Mutating an antibody Fv against a viral tail protein

The target was a tail protein from a viral metagenome, possibly just one domain of it: MATYQIGETVICSITVKDSDGALQNAATSMNVAISRYFPAASIIVAGTTAMTGGGSAGAYSYDFASAGNIAGKYRITYTAVDGTRTTIQDDEFELD

The starting antibody Fv was: VH: QVQLVQSGAEVKKPGSSVKVSCKASGGSIRFHYISWVRQAPGQGLEWMGGIFQLLGLANYAQKFQGRVTITADESTSTAYMELSSLRSEDTAVYYCARQPLGPKSSNALEIWGQGTMVTVSS VL: DIQMTQSPSTLSASVGDRVTITCRASQSIYDNLAWYQQKPGKAPKLLIYKASTLQSGVPSRFSGSGSGTEFTLTISSLQPDDFATYYCQQDYNAIYTFGGGTKVEIK

Co-folded model of the target and the binder:
Amino acid sequence: MATYQIGETVICSITVKDSDGALQNAATSMNVAISRYFPAASIIVAGTTAMTGGGSAGAYSYDFASAGNIAGKYRITYTAVDGTRTTIQDDEFELD
Amino acid sequence: QVQLVQSGAEVKKPGSSVKVSCKASGGSIRFHYISWVRQAPGQGLEWMGGIFQLLGLANYAQKFQGRVTITADESTSTAYMELSSLRSEDTAVYYCARQPLGPKSSNALEIWGQGTMVTVSS
Amino acid sequence: DIQMTQSPSTLSASVGDRVTITCRASQSIYDNLAWYQQKPGKAPKLLIYKASTLQSGVPSRFSGSGSGTEFTLTISSLQPDDFATYYCQQDYNAIYTFGGGTKVEIK
């Protein structure tokens, strides 16, 4: 779990691959949510927030400006939509 | 195309509670952030709170913290807003709203329910 | 919660006038601002998102500008259909807030 100081930009990154493990773009959308789960649960970035990318081999990112948030443990939730299929993947970081 | 259909108008007494429903026709609510917005007669829009059903987490505007509970039921594609300890100032039209999940780089509220009038009178 | 201050609260204008409405955020929201139009008895209608991007089906006489803390909605030549109340709203974080609204009335 990476640790950042409040005020830093947290770069949320993910790479999308097909069933053969080859890099591919999400066909419909790539979205991100950020939530804090400690010390108290809260939604920070709404889960319909679109990520930037898809131009180079399925790479997507979102720059999270952490200023104004409290110290704690945060979850990143990635949602990839490809037609009728939806894939969810999580990551975590800590703010000090 | 998703539509948000809300429950019908209600008349309530002070001190009671109201629970308004918002059903998403033609789609799931699992991956969406459903907002509740109210408007008292002749007044502006007030965001009350929202729910991100995938995580089961709700946020509330500071003004409504402690009186509003927002929940959802994925099996019926329905979100709910319950406001307790009603006062005459809570007389308003209550809207649900959301954005579609997609490639837009915006969380703007594109899709709105028709509104539910709640009248609080003695 | 991020405070959104909208001005003016009421504006009298004639058909053909250039109308400008302003919105100020209590902290930087970057370009995460939307504008809505509302007519009596109806739900709000999205006009502009990401500060300056016109929603599909919205006439080109509407435009938005600004970033950071100051934002502007402009109607280049007011039409009869544009007499309505306008709201700004920040969607920078998951606790949304609206401005107080601007009622555009016929002069």

The site centered on target strand residues S42, I43 and I44 and the loop from A46 to T49 that follows them. Heavy Y33, F52, L57 and N59 gathered around target I43, along with light A94. CDR-H3 hydrogen-bonded to target T48 and T49, while heavy F31 and L54 covered a strand surface formed by target T79, T86 and I88. Numbering is sequential along each chain and follows no antibody scheme. All structures and binding effects here were computed, not measured.

In the heavy F52S mutant, the binder's predicted hold on the target was stronger, and it became the running best. The CDR-H2 phenylalanine had rested against target A33, I43 and G47, whereas serine only grazed I43. Its neighbors made up for this: heavy L55 now lay against target A33 and I43, and heavy L54 reached target T77, although heavy Q99 lost its hydrogen bond to target T48. Removing the ring probably let the two leucines settle onto the surface.

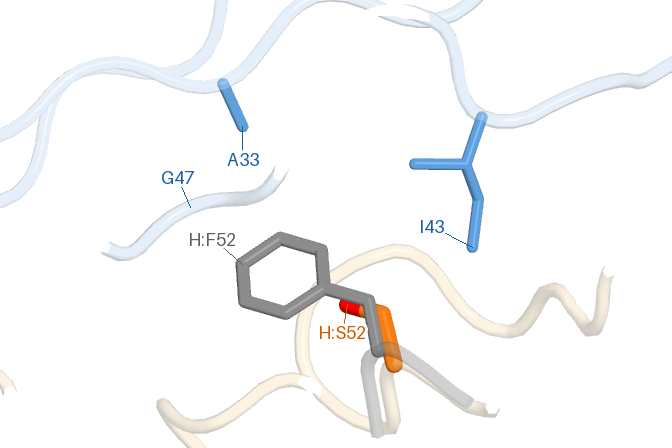
Heavy F52S beside target A33, I43 and G47, with the old side chain in gray, the new one in orange and target residues in blue. The close-ups each come from a single predicted structure, whose polar contacts are dashed; the text goes by what most predictions agree on, which may be fewer bonds.

With heavy Y33R on the binder, predicted affinity fell far below the running best. This CDR-H1 tyrosine had covered target I43 and A46, and with arginine the binder could not be placed reliably. A flexible, charged side chain is presumably a poor substitute for a flat ring over two nonpolar residues.

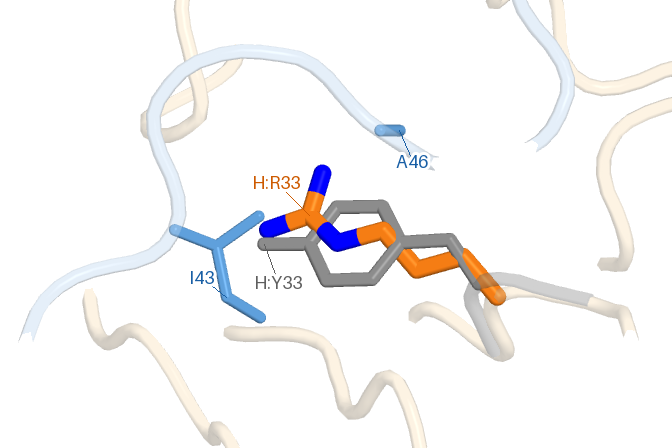
Heavy Y33R, laid onto the earlier design's pose, with target I43 and A46.

The complex with the heavy L54A/L57I/N59L mutant was modelled as much less tight than the running best. In CDR-H2, L54 had contacted target T77 and I88, L57 and N59 had both leaned on target I43, and N59 had hydrogen-bonded to its backbone. The mutant gave no dependable structure. Alanine shortens the reach, isoleucine branches closer to the backbone, and leucine cannot make the amide's hydrogen bond, so any of the three could have been responsible.

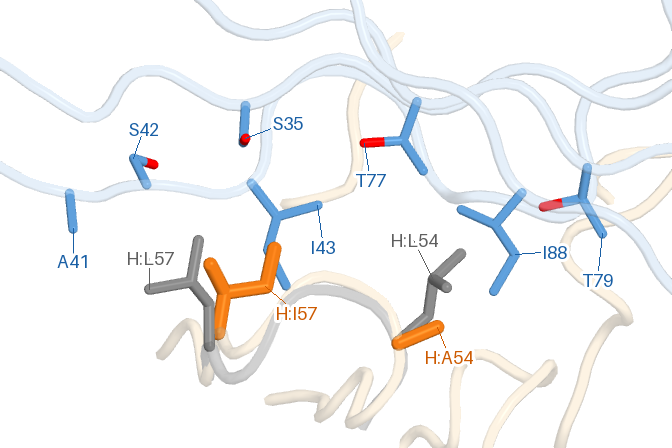
Heavy L57I and L54A, laid onto the earlier design's pose, with target S35, A41, S42, I43, T77, T79 and I88.

Once heavy S52V was introduced, the Fv was predicted to be a far weaker binder. Serine had hardly met target I43, yet valine left the binding geometry uncertain. Size alone cannot explain that, since the larger phenylalanine had been accommodated. Valine's branch next to the backbone may have disturbed the shape of CDR-H2.

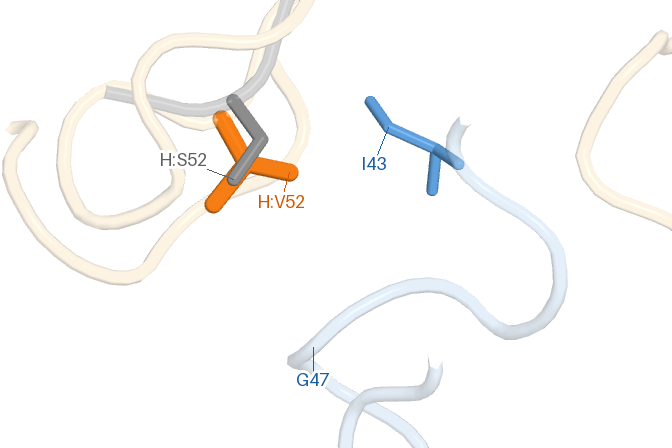
Heavy S52V with target I43 and G47.

After heavy S105T, the binder was expected to bind about as before, and the mutation was not kept. Both side chains at this CDR-H3 position only brushed target A50. Heavy N107 picked up a contact with target T49, but the extra methyl group itself seemed to have little to do.

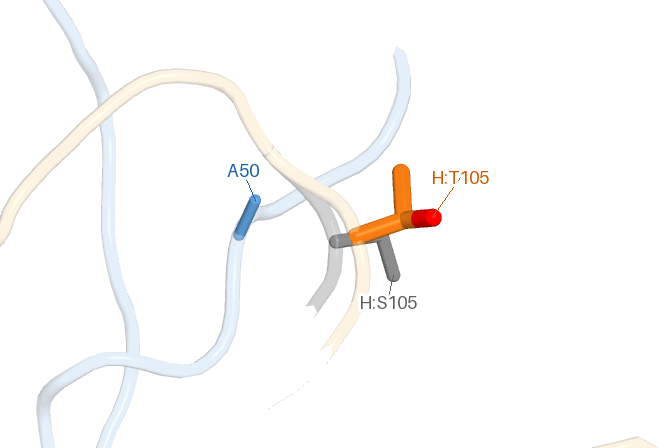
Heavy S105T with target A50.

The heavy L55Y change sharply decreased the computed affinity. Leucine had been sitting on target A33 and I43 since heavy F52S, and with tyrosine no trustworthy arrangement of the complex emerged. The long, rigid ring was probably too much for the space that leucine filled.

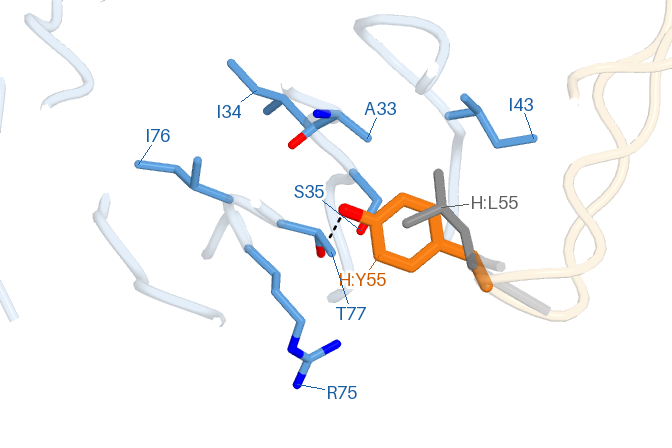
Heavy L55Y with target A33, I34, S35, I43, R75, I76 and T77.

In the heavy L55E mutant, the predicted hold was weaker than in the running best. Glutamate still reached target A33 but gave up I43. Heavy L57 gained target A41, while light Y30 came off target A65 and light A94 lost its backbone hydrogen bond with target I44. Taken with the tyrosine result, this suggested that the spot suits a medium-sized nonpolar side chain, with a flexible acid costing less than a bulky ring.

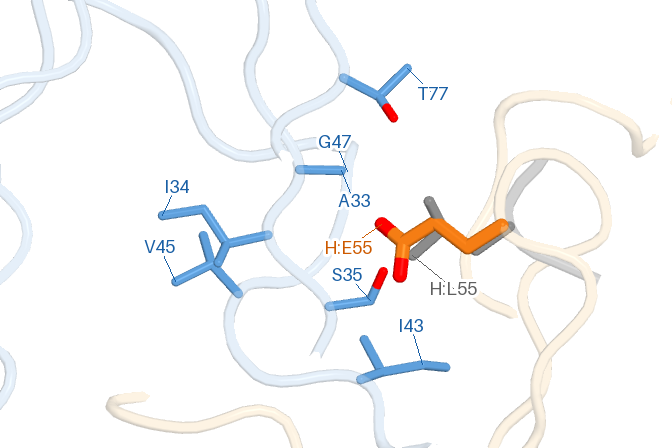
Heavy L55E with target A33, I34, S35, I43, V45, G47 and T77.

With heavy F31L, predicted affinity increased, and the mutation joined F52S in the running best. The CDR-H1 phenylalanine had spanned target T79, T86 and I88, while leucine kept only T79. Elsewhere, heavy Q99 recovered its hydrogen bond to target T48. The smaller side chain may have let the binder seat better against the loop, which would outweigh covering less of the strands.

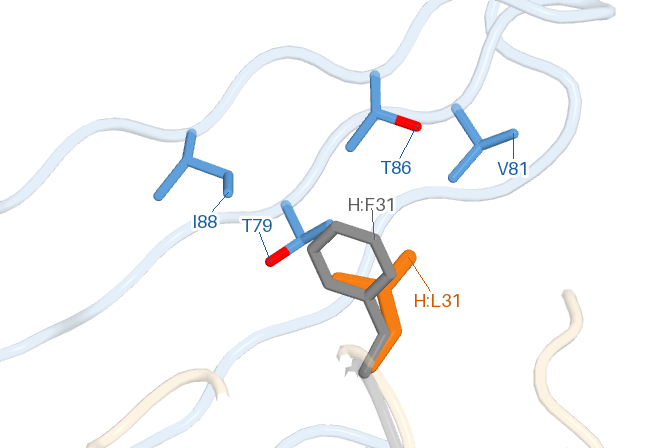
Heavy F31L with target T79, V81, T86 and I88.

The complex with the light I95L mutant was modelled as about as tight as the running best, which stayed unchanged. Neither isomer made a lasting target contact from this CDR-L3 position, so moving a methyl branch apparently mattered little.

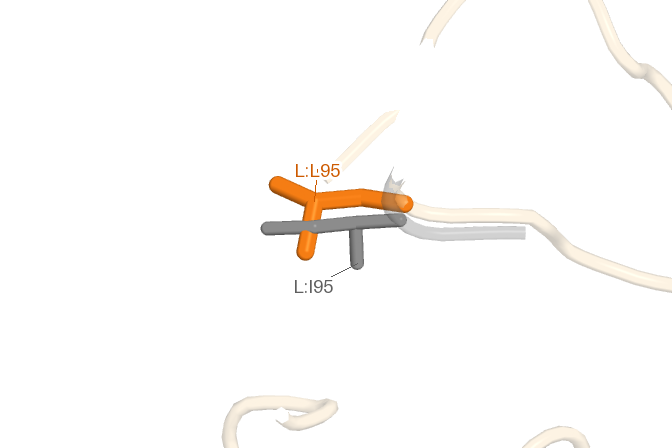
Light I95L, with no target residue close enough to draw.

Once light N93F was introduced, the Fv was predicted to be neither appreciably tighter nor weaker. The CDR-L3 asparagine had just skimmed target I44. Phenylalanine lay against target I44, G68 and N69, and light Y92 added a hydrogen bond to the backbone of target A65. The contacts do not explain why this larger footprint brought no benefit, and asparagine stayed.

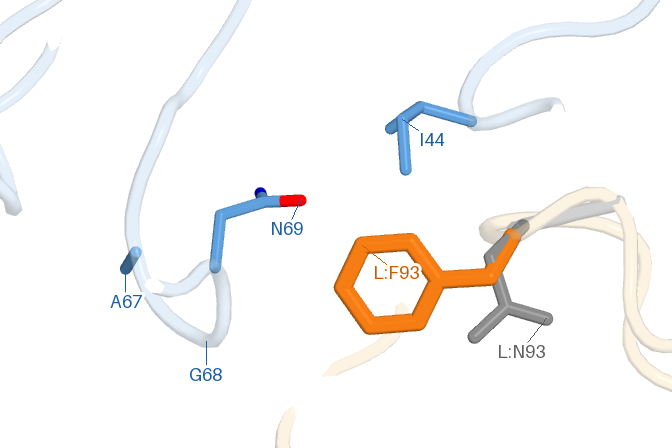
Light N93F with target I44, A67, G68 and N69.

After heavy L101V, the binder was expected to bind much as before, so leucine was retained. Both residues rested on target T48 from CDR-H3, suggesting that the shorter aliphatic side chain was enough for that contact.

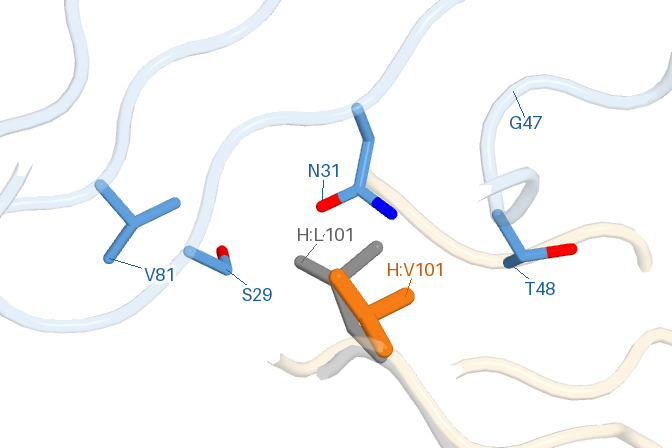
Heavy L101V with target S29, N31, G47, T48 and V81.

The heavy Y33R change, now made in the design carrying F31L, greatly decreased predicted affinity. Tyrosine had still been covering target I43 and A46, and arginine again yielded no reliable placement. Trimming nearby heavy position 31 had evidently not made arginine any more acceptable.

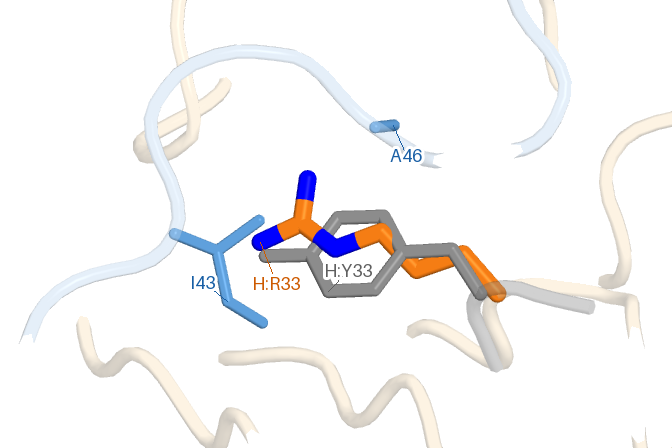
Heavy Y33R, overlaid on the earlier design's pose, with target I43 and A46.

In the heavy Y33W mutant, the modelled hold on the target was far weaker. Tryptophan contacted target I43 and A46 just as tyrosine had, so the contacts alone do not account for the drop. The wider double ring may have crowded its surroundings, which would mean that ring size matters here as well as aromatic character.

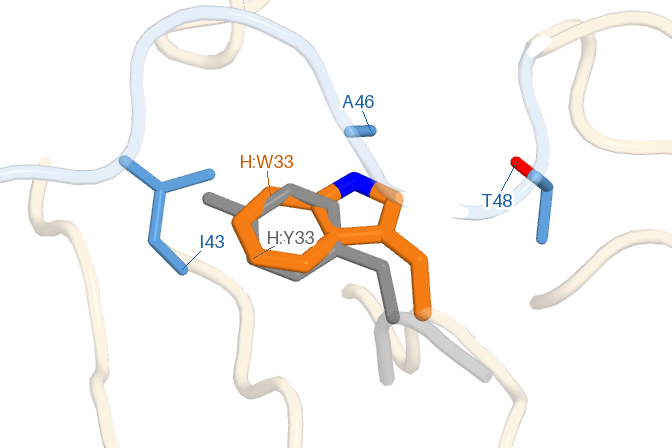
Heavy Y33W with target I43, A46 and T48.

With heavy Q99T, computed affinity rose above the running best, and the mutation was carried forward. Like glutamine, threonine both touched and hydrogen-bonded to target T48. The gains came farther along CDR-H3, where heavy S105 formed a hydrogen bond to target N31 and the backbone of heavy S106 bonded to both the backbone and the side chain of target T48. Making the same bond with a shorter side chain plausibly drew the loop closer.

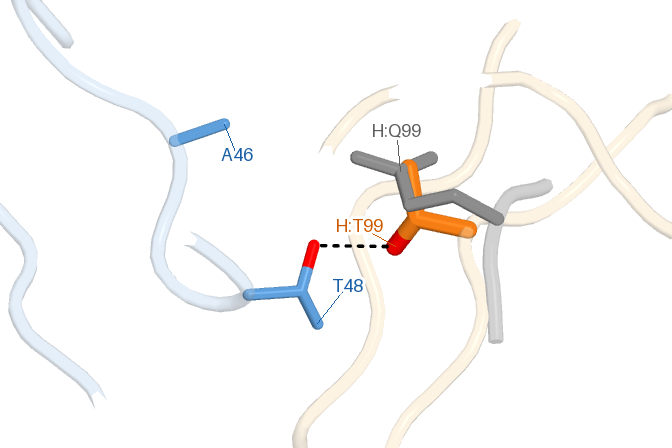
Heavy Q99T with target A46 and T48.

The complex with the light D31T mutant was predicted to be roughly as tight as the running best, and aspartate stayed. Neither residue engaged the target consistently from CDR-L1. The hydrogen bond from heavy N59 to target S42 disappeared at no evident cost.

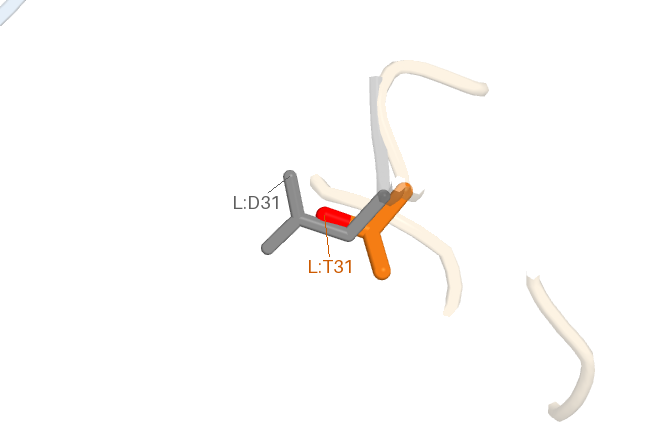
Light D31T, with no target residue near enough to show.

Once heavy L54P/P100G and light Y30V were introduced together, the Fv became a much weaker binder in the prediction. Heavy position 54 lost its contacts with target T77 and I88, and light position 30 lost target A65. Glycine at heavy 100 only grazed target T48, as proline had. Backbone pairing also shifted, with heavy S106 releasing target T48 and heavy S105 bonding to target A50. Lost packing and altered loop shape are both plausible causes, but no single mutation can be blamed.

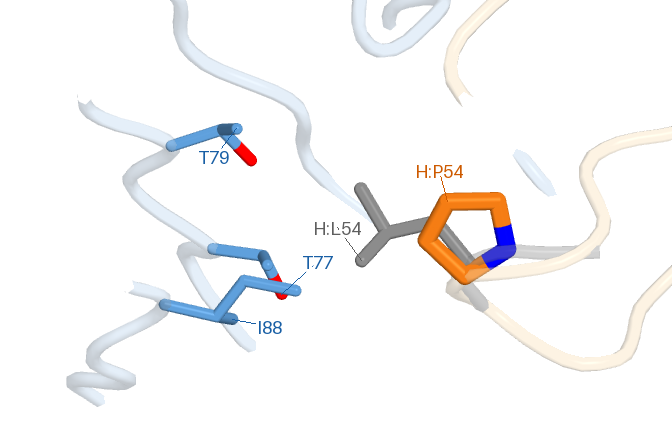
Heavy L54P with target T77, T79 and I88.

After heavy Y33F/P100Q and light Y30Q, the binder was expected to bind tighter, and all three were kept. Phenylalanine preserved the contacts with target I43 and A46, so those did not need the tyrosine hydroxyl. Heavy Q100 remained at the fringe of target T48, and light Q30 only brushed target A65, where tyrosine had rested firmly. A plain ring may suit the nonpolar patch, but the contacts offer no clear reason for the gain, and none of these mutations was tested alone.

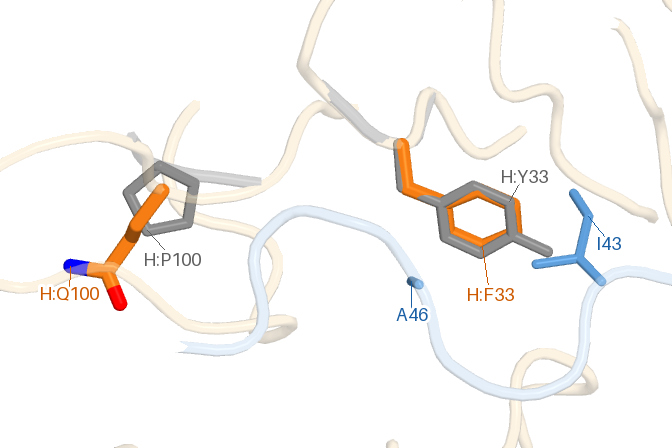
Heavy Y33F and P100Q with target I43 and A46.

The overall best design carried heavy F31L/Y33F/F52S/Q99T/P100Q and light Y30Q. It was predicted to bind far better than the start, with a confidently modelled interface. Its sequence was: VH: QVQLVQSGAEVKKPGSSVKVSCKASGGSIRLHFISWVRQAPGQGLEWMGGISQLLGLANYAQKFQGRVTITADESTSTAYMELSSLRSEDTAVYYCARTQLGPKSSNALEIWGQGTMVTVSS VL: DIQMTQSPSTLSASVGDRVTITCRASQSIQDNLAWYQQKPGKAPKLLIYKASTLQSGVPSRFSGSGSGTEFTLTISSLQPDDFATYYCQQDYNAIYTFGGGTKVEIK

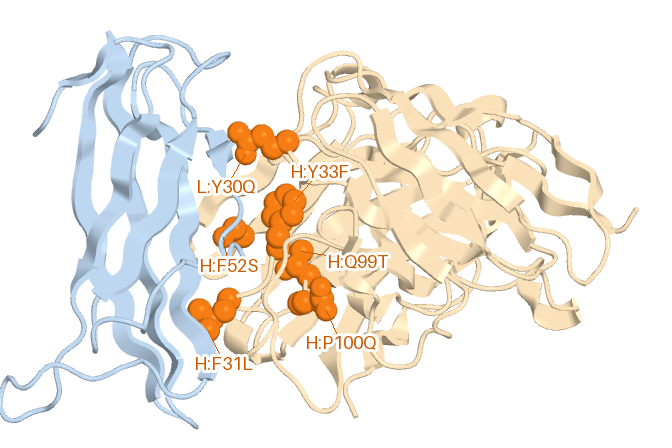
The whole final complex, with the target in pale blue, the binder in pale orange and side chains that differ from the start as orange spheres.

For this target, the predictions favor a closely fitted nonpolar cover over I43 and its neighbors A33 and A46. That means a single aromatic ring at heavy 33, leucine at heavy 55 and a small serine at heavy 52. Heavy L57 and N59 completed the cover, with N59 bonding to the target backbone, though they were only varied together with L54. On the strand surface around target T77, T79, T86 and I88, leucine was favored over phenylalanine at heavy 31, and leucine at heavy 54 looks worth keeping, since both combinations that removed it fared badly.

At the target's T48 and T49 loop, the predictions favor short polar side chains and backbone hydrogen bonds, supplied by heavy T99, S106 and N107, with heavy S105 reaching target N31 and either leucine or valine at heavy 101. The single mutations at light 31, 93 and 95 made little difference, even when they added contacts. The predictions argue against arginine or tryptophan at heavy 33, valine at heavy 52, and tyrosine or glutamate at heavy 55, all of which bring charge, bulk or branching into the fit around target I43.